Side-chain swaps in a minibinder against Campylobacter ArsC

The target, arsenate reductase ArsC from an unclassified Campylobacter: MKVAFICVHNSCRSQIAEALAKSKRLNNIEFYSAGTSLKPINPKAIRYLKSEFNIDISKEKSKLIDSLADIDYVITMGCNVECPSLKHNIARYDFGIADPSDYSKKDFIKTIYEIDKKIDEFLKNIGVLDEK

The starting binder, a 77-residue miniprotein: GGKILAEIEVYDDDGNILGAAIMQEEVLKQMSVKDVKEYIKKLVKDFKEDEELRPAAERVKKIFNKALEIKKEWEKQ

The predicted pose of the binder on its target:
Amino acid sequence: MKVAFICVHNSCRSQIAEALAKSKRLNNIEFYSAGTSLKPINPKAIRYLKSEFNIDISKEKSKLIDSLADIDYVITMGCNVECPSLKHNIARYDFGIADPSDYSKKDFIKTIYEIDKKIDEFLKNIGVLDEK
Amino acid sequence: GGKILAEIEVYDDDGNILGAAIMQEEVLKQMSVKDVKEYIKKLVKDFKEDEELRPAAERVKKIFNKALEIKKEWEKQ
């Protein structure tokens, strides 16, 4: 099973989501992220994923959607991103998260925790993560 | 192709990453000169506002201004 997190630049929200999802170390599910264009990874994402979750994304790069194949689920982070290179039978979800790129430290960190909560809810909804 | 044109990594005393930034060639190609200038301003501001990253802020500015000069040179060709 393959899940892709998508935002416009793949520099912030989708990178955070991919890193958080991978950190759960789940079996039989793979996580990716991509965008419709490229920008450098947001430094706050690098800084606060490390400080809050001990996750290092300093070596990651933004990727175009065209680099993805065989995706089962597409999750848009809060933008109307078209994914023309993906298959028609892909399940699509939206997390509805505003772009935090210019937020202060406190609000940026709050957004990271919001993304983590949305990932858990999604995984429970598709039966990958057991509920308490 | 993932040629790196500018890079910084800042570590704490235990060797853990505190902050980083990378400008790859393929990313710089998709940015305007205006986008690069704005990115560098935000990057330097973020480093200056973080107590642990602030000592690296002038180094960040110097390193990433090299990427801006590369972009300007590309647009002359």

The site on the target comprises a helical stretch bearing P43, K44, I46, R47 and K50, flanked by loops at S37 to I41 and D56 to L64. It mixes positive charges with exposed hydrophobic side chains. All structures and outcomes here are computed, with no affinity measured. Swaps always name binder residues, and the starting binder is the initial running best.

The first candidate combines M23→I, E26→Y and Y39→P. M23 and Y39 rest against target P40, and E26 forms a salt bridge with target K61. The way I see it, this is a large predicted loss for binding. No reliable pose emerges. Proline may disrupt the binder's second helix, but the three effects cannot be separated.

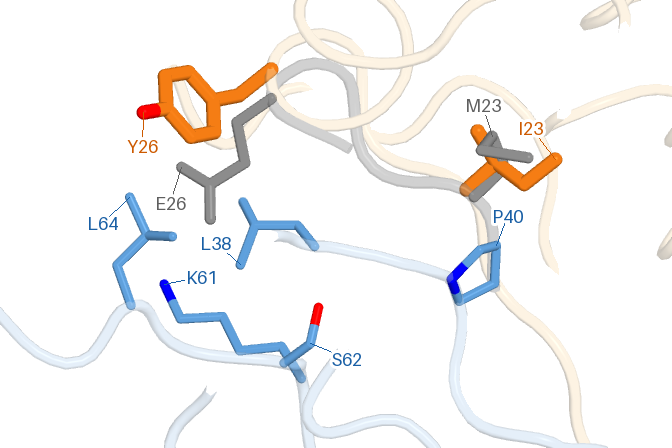
E26→Y and M23→I, overlaid on the earlier pose near target L38, P40 and K61, with old side chains gray, new ones orange and target residues blue. Only one of the repeated predictions is pictured each time, with dashes for its possible hydrogen bonds; the discussion ignores those that don't recur across predictions.

Next is A20→W, at an alanine on the second strand that touches target I46. With this swap, the binder is expected to bind less tightly. Its placement is uncertain, and the indole may be too bulky for the space.

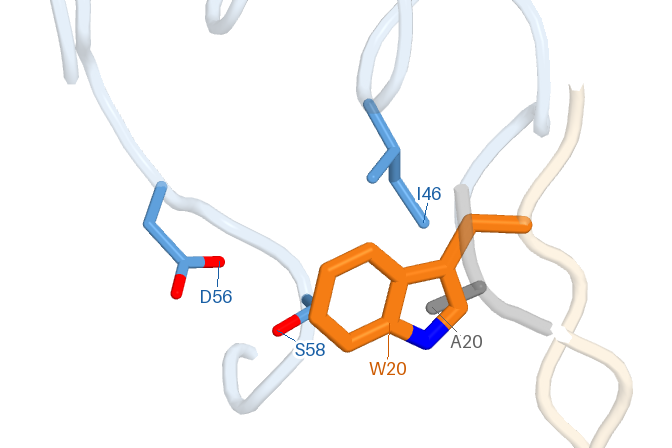
A20→W near target I46, D56 and S58.

V27→Y replaces a first-helix valine lying against target L38, K39 and P40. For this variant, the modelled interface binds no differently. Tyrosine keeps those contacts and hydrogen-bonds to the backbone of target S62, so there appears to be room here but no reward for filling it.

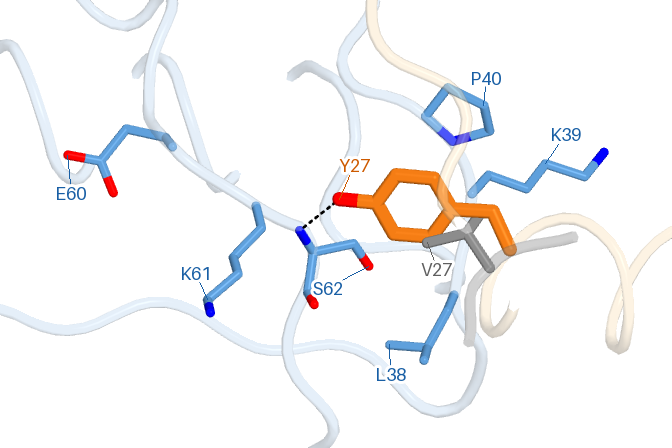
V27→Y beside target L38, K39, P40 and S62.

L18→F alters a second-strand residue that has a backbone hydrogen bond with target R47. Introduce it and what you get is no shift in predicted binding. F18 only grazes R47, while binder G2, I4 and Q24 gain contacts at target K61 and S62, perhaps in compensation.

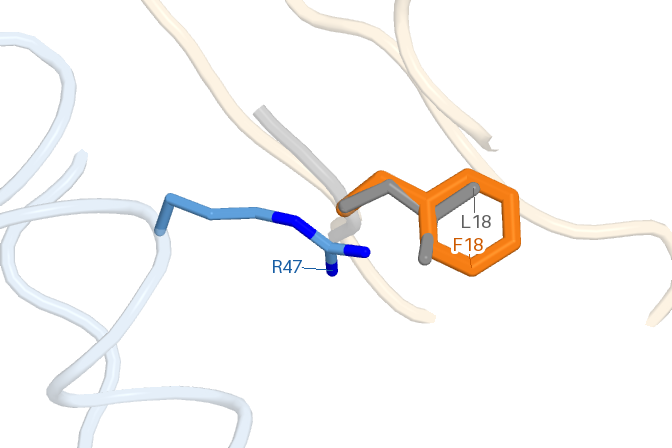
L18→F beside target R47.

Q30→N shortens a first-helix residue that touches target L38 and hydrogen-bonds to its backbone. The model suggests that affinity stays where it was. Asparagine keeps the touch and loses the bond, which therefore seems dispensable.

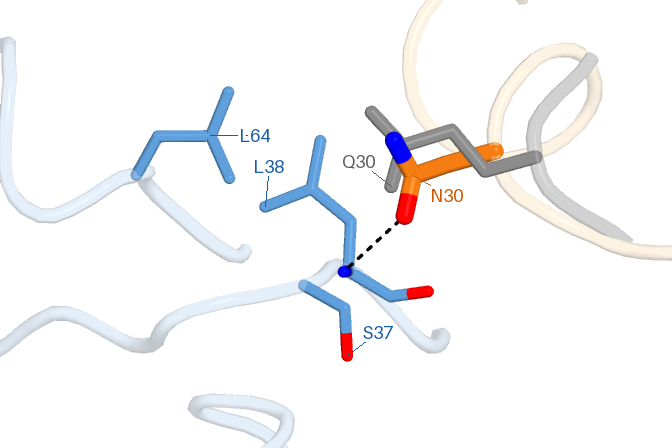
Q30→N near target S37, L38 and L64.

I22→M changes a second-strand residue that only brushes target P40, S58 and K59. The likely effect is that binding gets much stronger. M22 lies against target K61, while binder I17 reaches target S58 and Q24 bonds to the backbone of target S62. An unbranched, flexible side chain may let the strand settle closer. This becomes the running best.

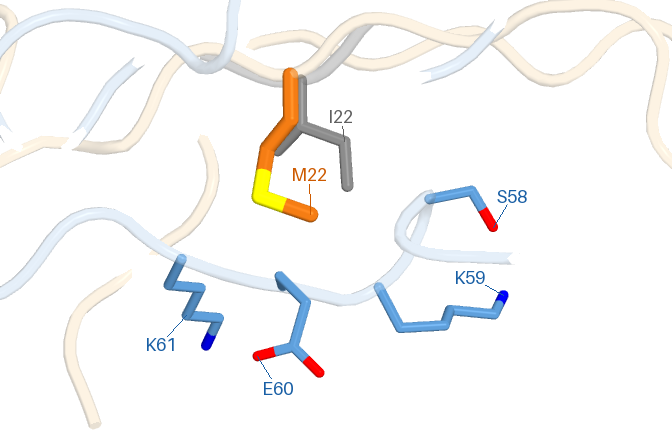
I22→M beside target S58, K59, E60 and K61.

The next candidate makes E9→D, I17→F, L18→I and A20→G. On the first strand, E9 pairs with target K59. Loop residue I17 touches target K50, D56 and S58, L18 bonds to R47, and A20 meets I46 and S58. As I read the prediction, the set is a gain for binding. D9 and I18 preserve the polar contacts, binder E7 pairs with K59, and F17 extends to I46 as G20 draws back. The ring may use space that glycine frees, though no swap can take sole credit. All four enter the running best.

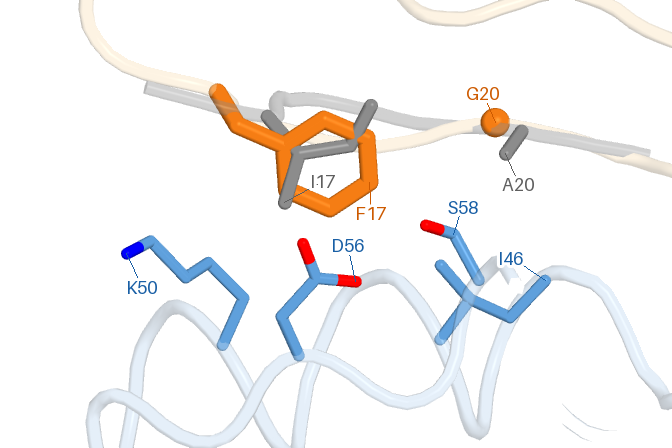
I17→F and A20→G near target I46, K50, D56 and S58.

D12→N removes a charge from a loop residue with no lasting target contact. The binder is expected to bind just as tightly. N12 also stays clear of the target, which probably explains the indifference.

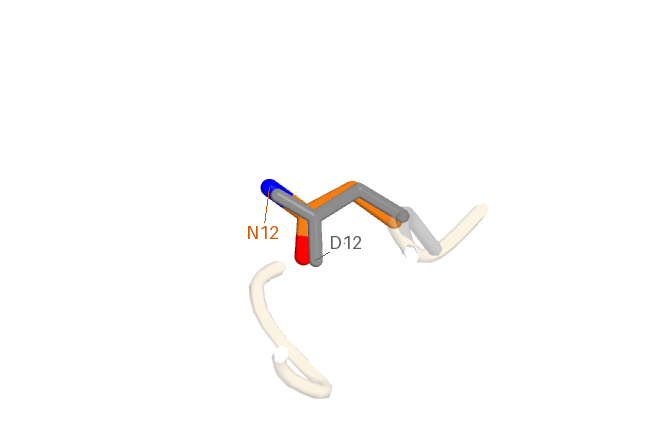
D12→N, with no target residue near enough to draw.

A21→E puts an acid on the second strand, where alanine skims target I46. This variant's computed interface binds no differently. Glutamate lightly brushes target P40, I41, P43 and I46 without finding a charged partner, and binder M31 loses contact with P40.

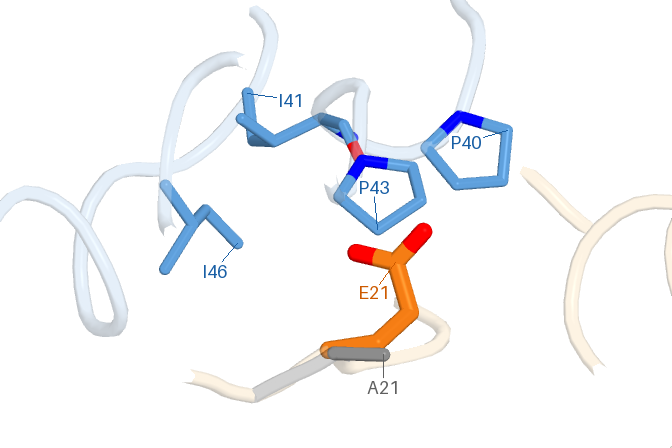
A21→E near target P40, I41, P43 and I46.

G20→M adds a side chain where glycine sits just within reach of target P43 and I46. Make this swap and the result is a steep decline in predicted binding. M20 contacts I46 and S58, but binder E7 and D9 lose their salt bridges to target K59, and I4 leaves K61. As with tryptophan, bulk seems the problem, here perhaps wedging the strands away from the target.

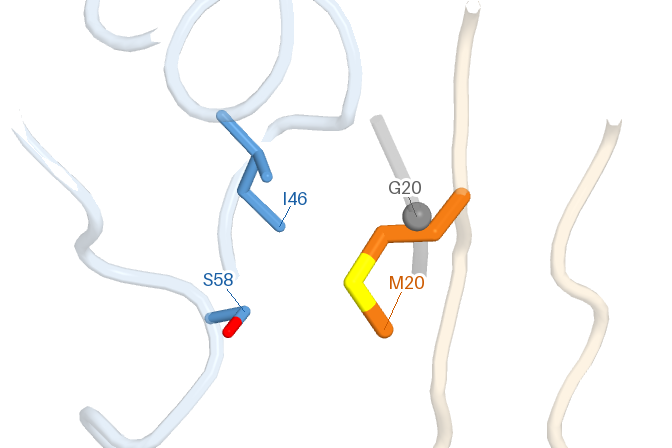
G20→M beside target I46 and S58.

F17→S, E26→Q, Q30→Y and L43→F come together. F17 spans target I46, K50, D56 and S58, E26 grazes L38, Q30 bonds to the L38 backbone, and L43, on the second helix, touches P43. The model puts affinity lower than before. Q26 meets L38, Y30 trades the hydrogen bond for contact with S37, L38 and L64, and F43 covers P40 and P43. S17, however, retains only a faint touch on K50. Losing the ring plausibly outweighs the additions, though that is not tested alone.

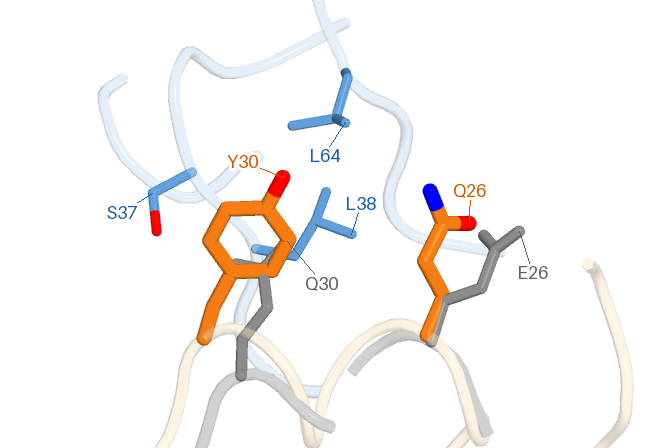
Q30→Y and E26→Q near target S37, L38 and L64.

D50→Y replaces a loop aspartate that forms a salt bridge with target R47. Binding is likely to get much weaker. Tyrosine lies against target R47 and Y48 but cannot pair charges, and both the binder's I18 backbone bond to R47 and its D46 salt bridge to K44 disappear. The acid probably anchors this whole region.

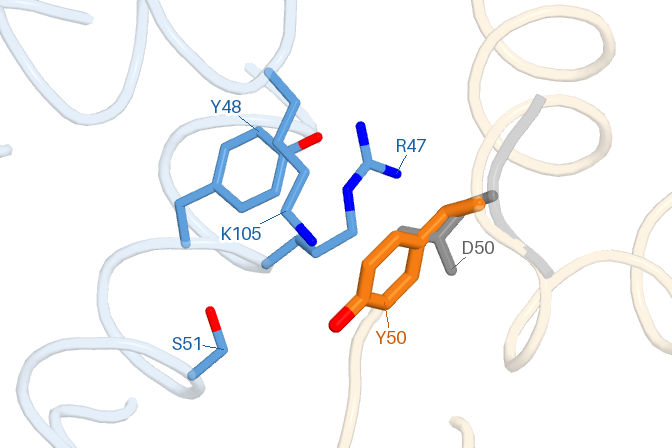
D50→Y near target R47, Y48, S51 and K105.

Y39→F, K42→S and L43→M all fall on the second helix. Y39 touches target P40, K42 hydrogen-bonds to the backbone of target S101, and L43 meets P43. I read the trio as a predicted gain for binding. F39 covers both prolines, M43 stays on P43, S42 makes no lasting contact, and binder D46 settles against target K44. A better nonpolar fit over the proline rings is a reasonable but unisolated explanation. All three join the running best.

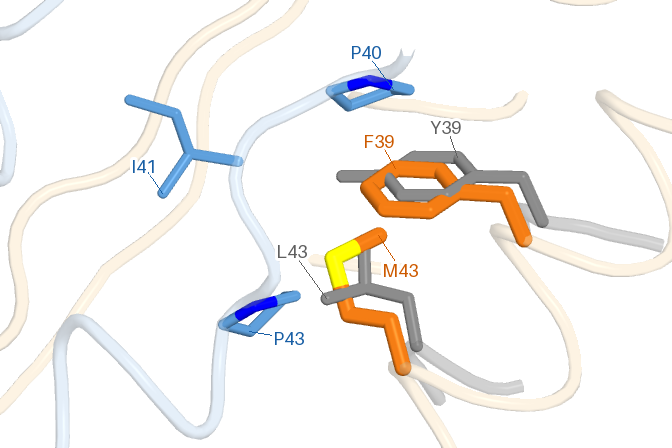
Y39→F and L43→M near target P40, I41 and P43.

Another candidate makes F17→I, I18→L, G20→A and D46→E, the first three restoring starting residues. F17 covers target I46, K50, D56 and S58, I18 bonds to R47, G20 skims P43 and I46, and D46 touches K44. With these swaps, the binder is expected to bind less tightly. L18 keeps the bond, A20 meets I46 and S58, and E46 gains a salt bridge to K44. But I17 misses I46 and S58, and binder L53 leaves R47. This fits a preference for F17 with G20, without proving it.

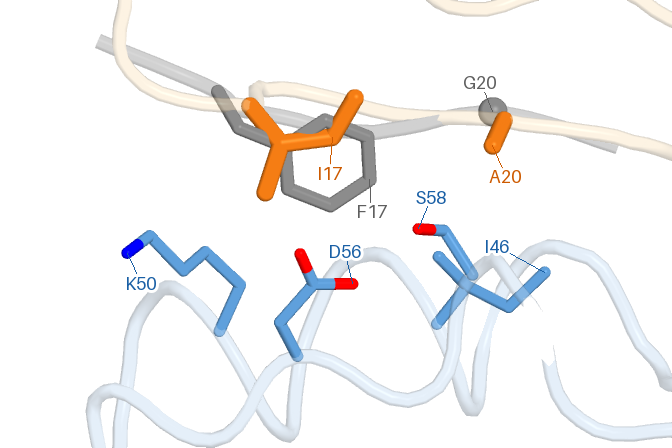
F17→I and G20→A near target I46, K50, D56 and S58.

A21→P changes the strand alanine, now lightly touching target P43 and I46. For this variant, the modelled interface binds far worse. P21 merely grazes I46, and the binder loses its I4 contact with K61, F17 contact with I46 and I18 bond to R47. Since glutamate is tolerated here, proline's constrained backbone and missing amide hydrogen are the likely cause.

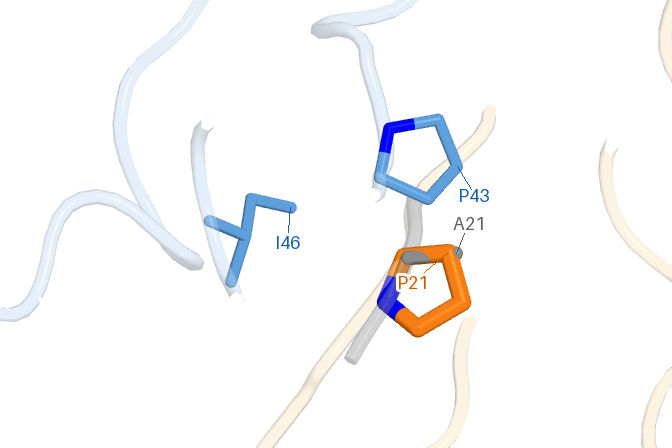
A21→P near target P43 and I46.

G2→N alters a residue near the N-terminus that has a backbone hydrogen bond with target K61. Introduce it and predicted binding does not shift. N2 keeps the bond, which presumably needs no particular side chain.

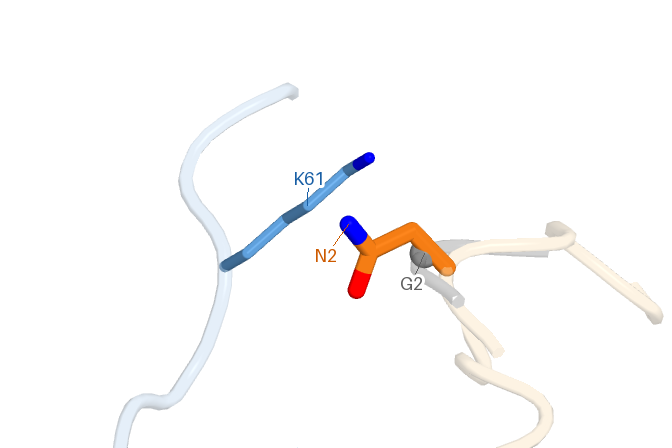
G2→N beside target K61.

G20→A, A21→E and V27→I are combined next. G20 and A21 skim target P43 and I46, and V27 rests on L38, K39 and P40. The model suggests affinity ends up lower than before. I27 keeps valine's contacts and A20 and E21 touch only lightly, while binder G2 and I4 leave target K61 and E7 loses its bridge to K59. The pattern resembles G20→M, and A21→E alone was neutral in an earlier design, so I suspect A20 without being able to isolate it.

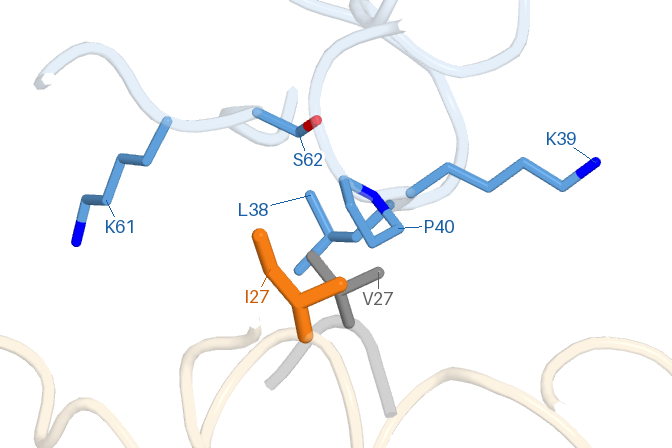
V27→I near target L38, K39, P40, K61 and S62.

The overall best carries E9→D, I17→F, L18→I, A20→G, I22→M, Y39→F, K42→S and L43→M. It has a confidently modelled interface and is predicted to bind far better than the start.

Its sequence: GGKILAEIDVYDDDGNFIGGAMMQEEVLKQMSVKDVKEFIKSMVKDFKEDEELRPAAERVKKIFNKALEIKKEWEKQ

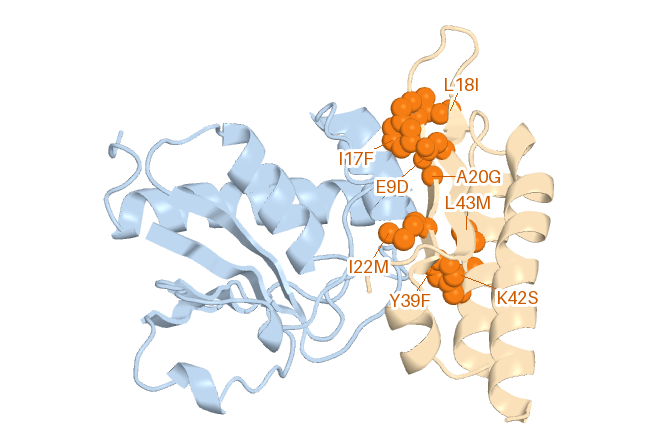
The final complex, target pale blue and binder pale orange, with side chains that differ from the start as orange spheres.

Against this target, the predictions favor acids facing the basic residues: binder D50 with E52 at target R47, and E7 and D9 at K59. They favor methionine at binder position 22 against target K61, the clearest single gain. With less certainty about individual contributions, they favor an aromatic ring at 17 with glycine at 20 around target I46, and nonpolar side chains at 39 and 43 over P40 and P43, alongside M23, V27 and M31 at P40. Binder positions 2, 12, 18, 21, 27 and 30 each tolerate a swap without benefit. The predictions disfavor bulk at 20, proline at 21 and probably 39, and trading the acid at 50 for a ring. Added contacts appear to be worth little when they cost the anchors at target R47, K59 and K61.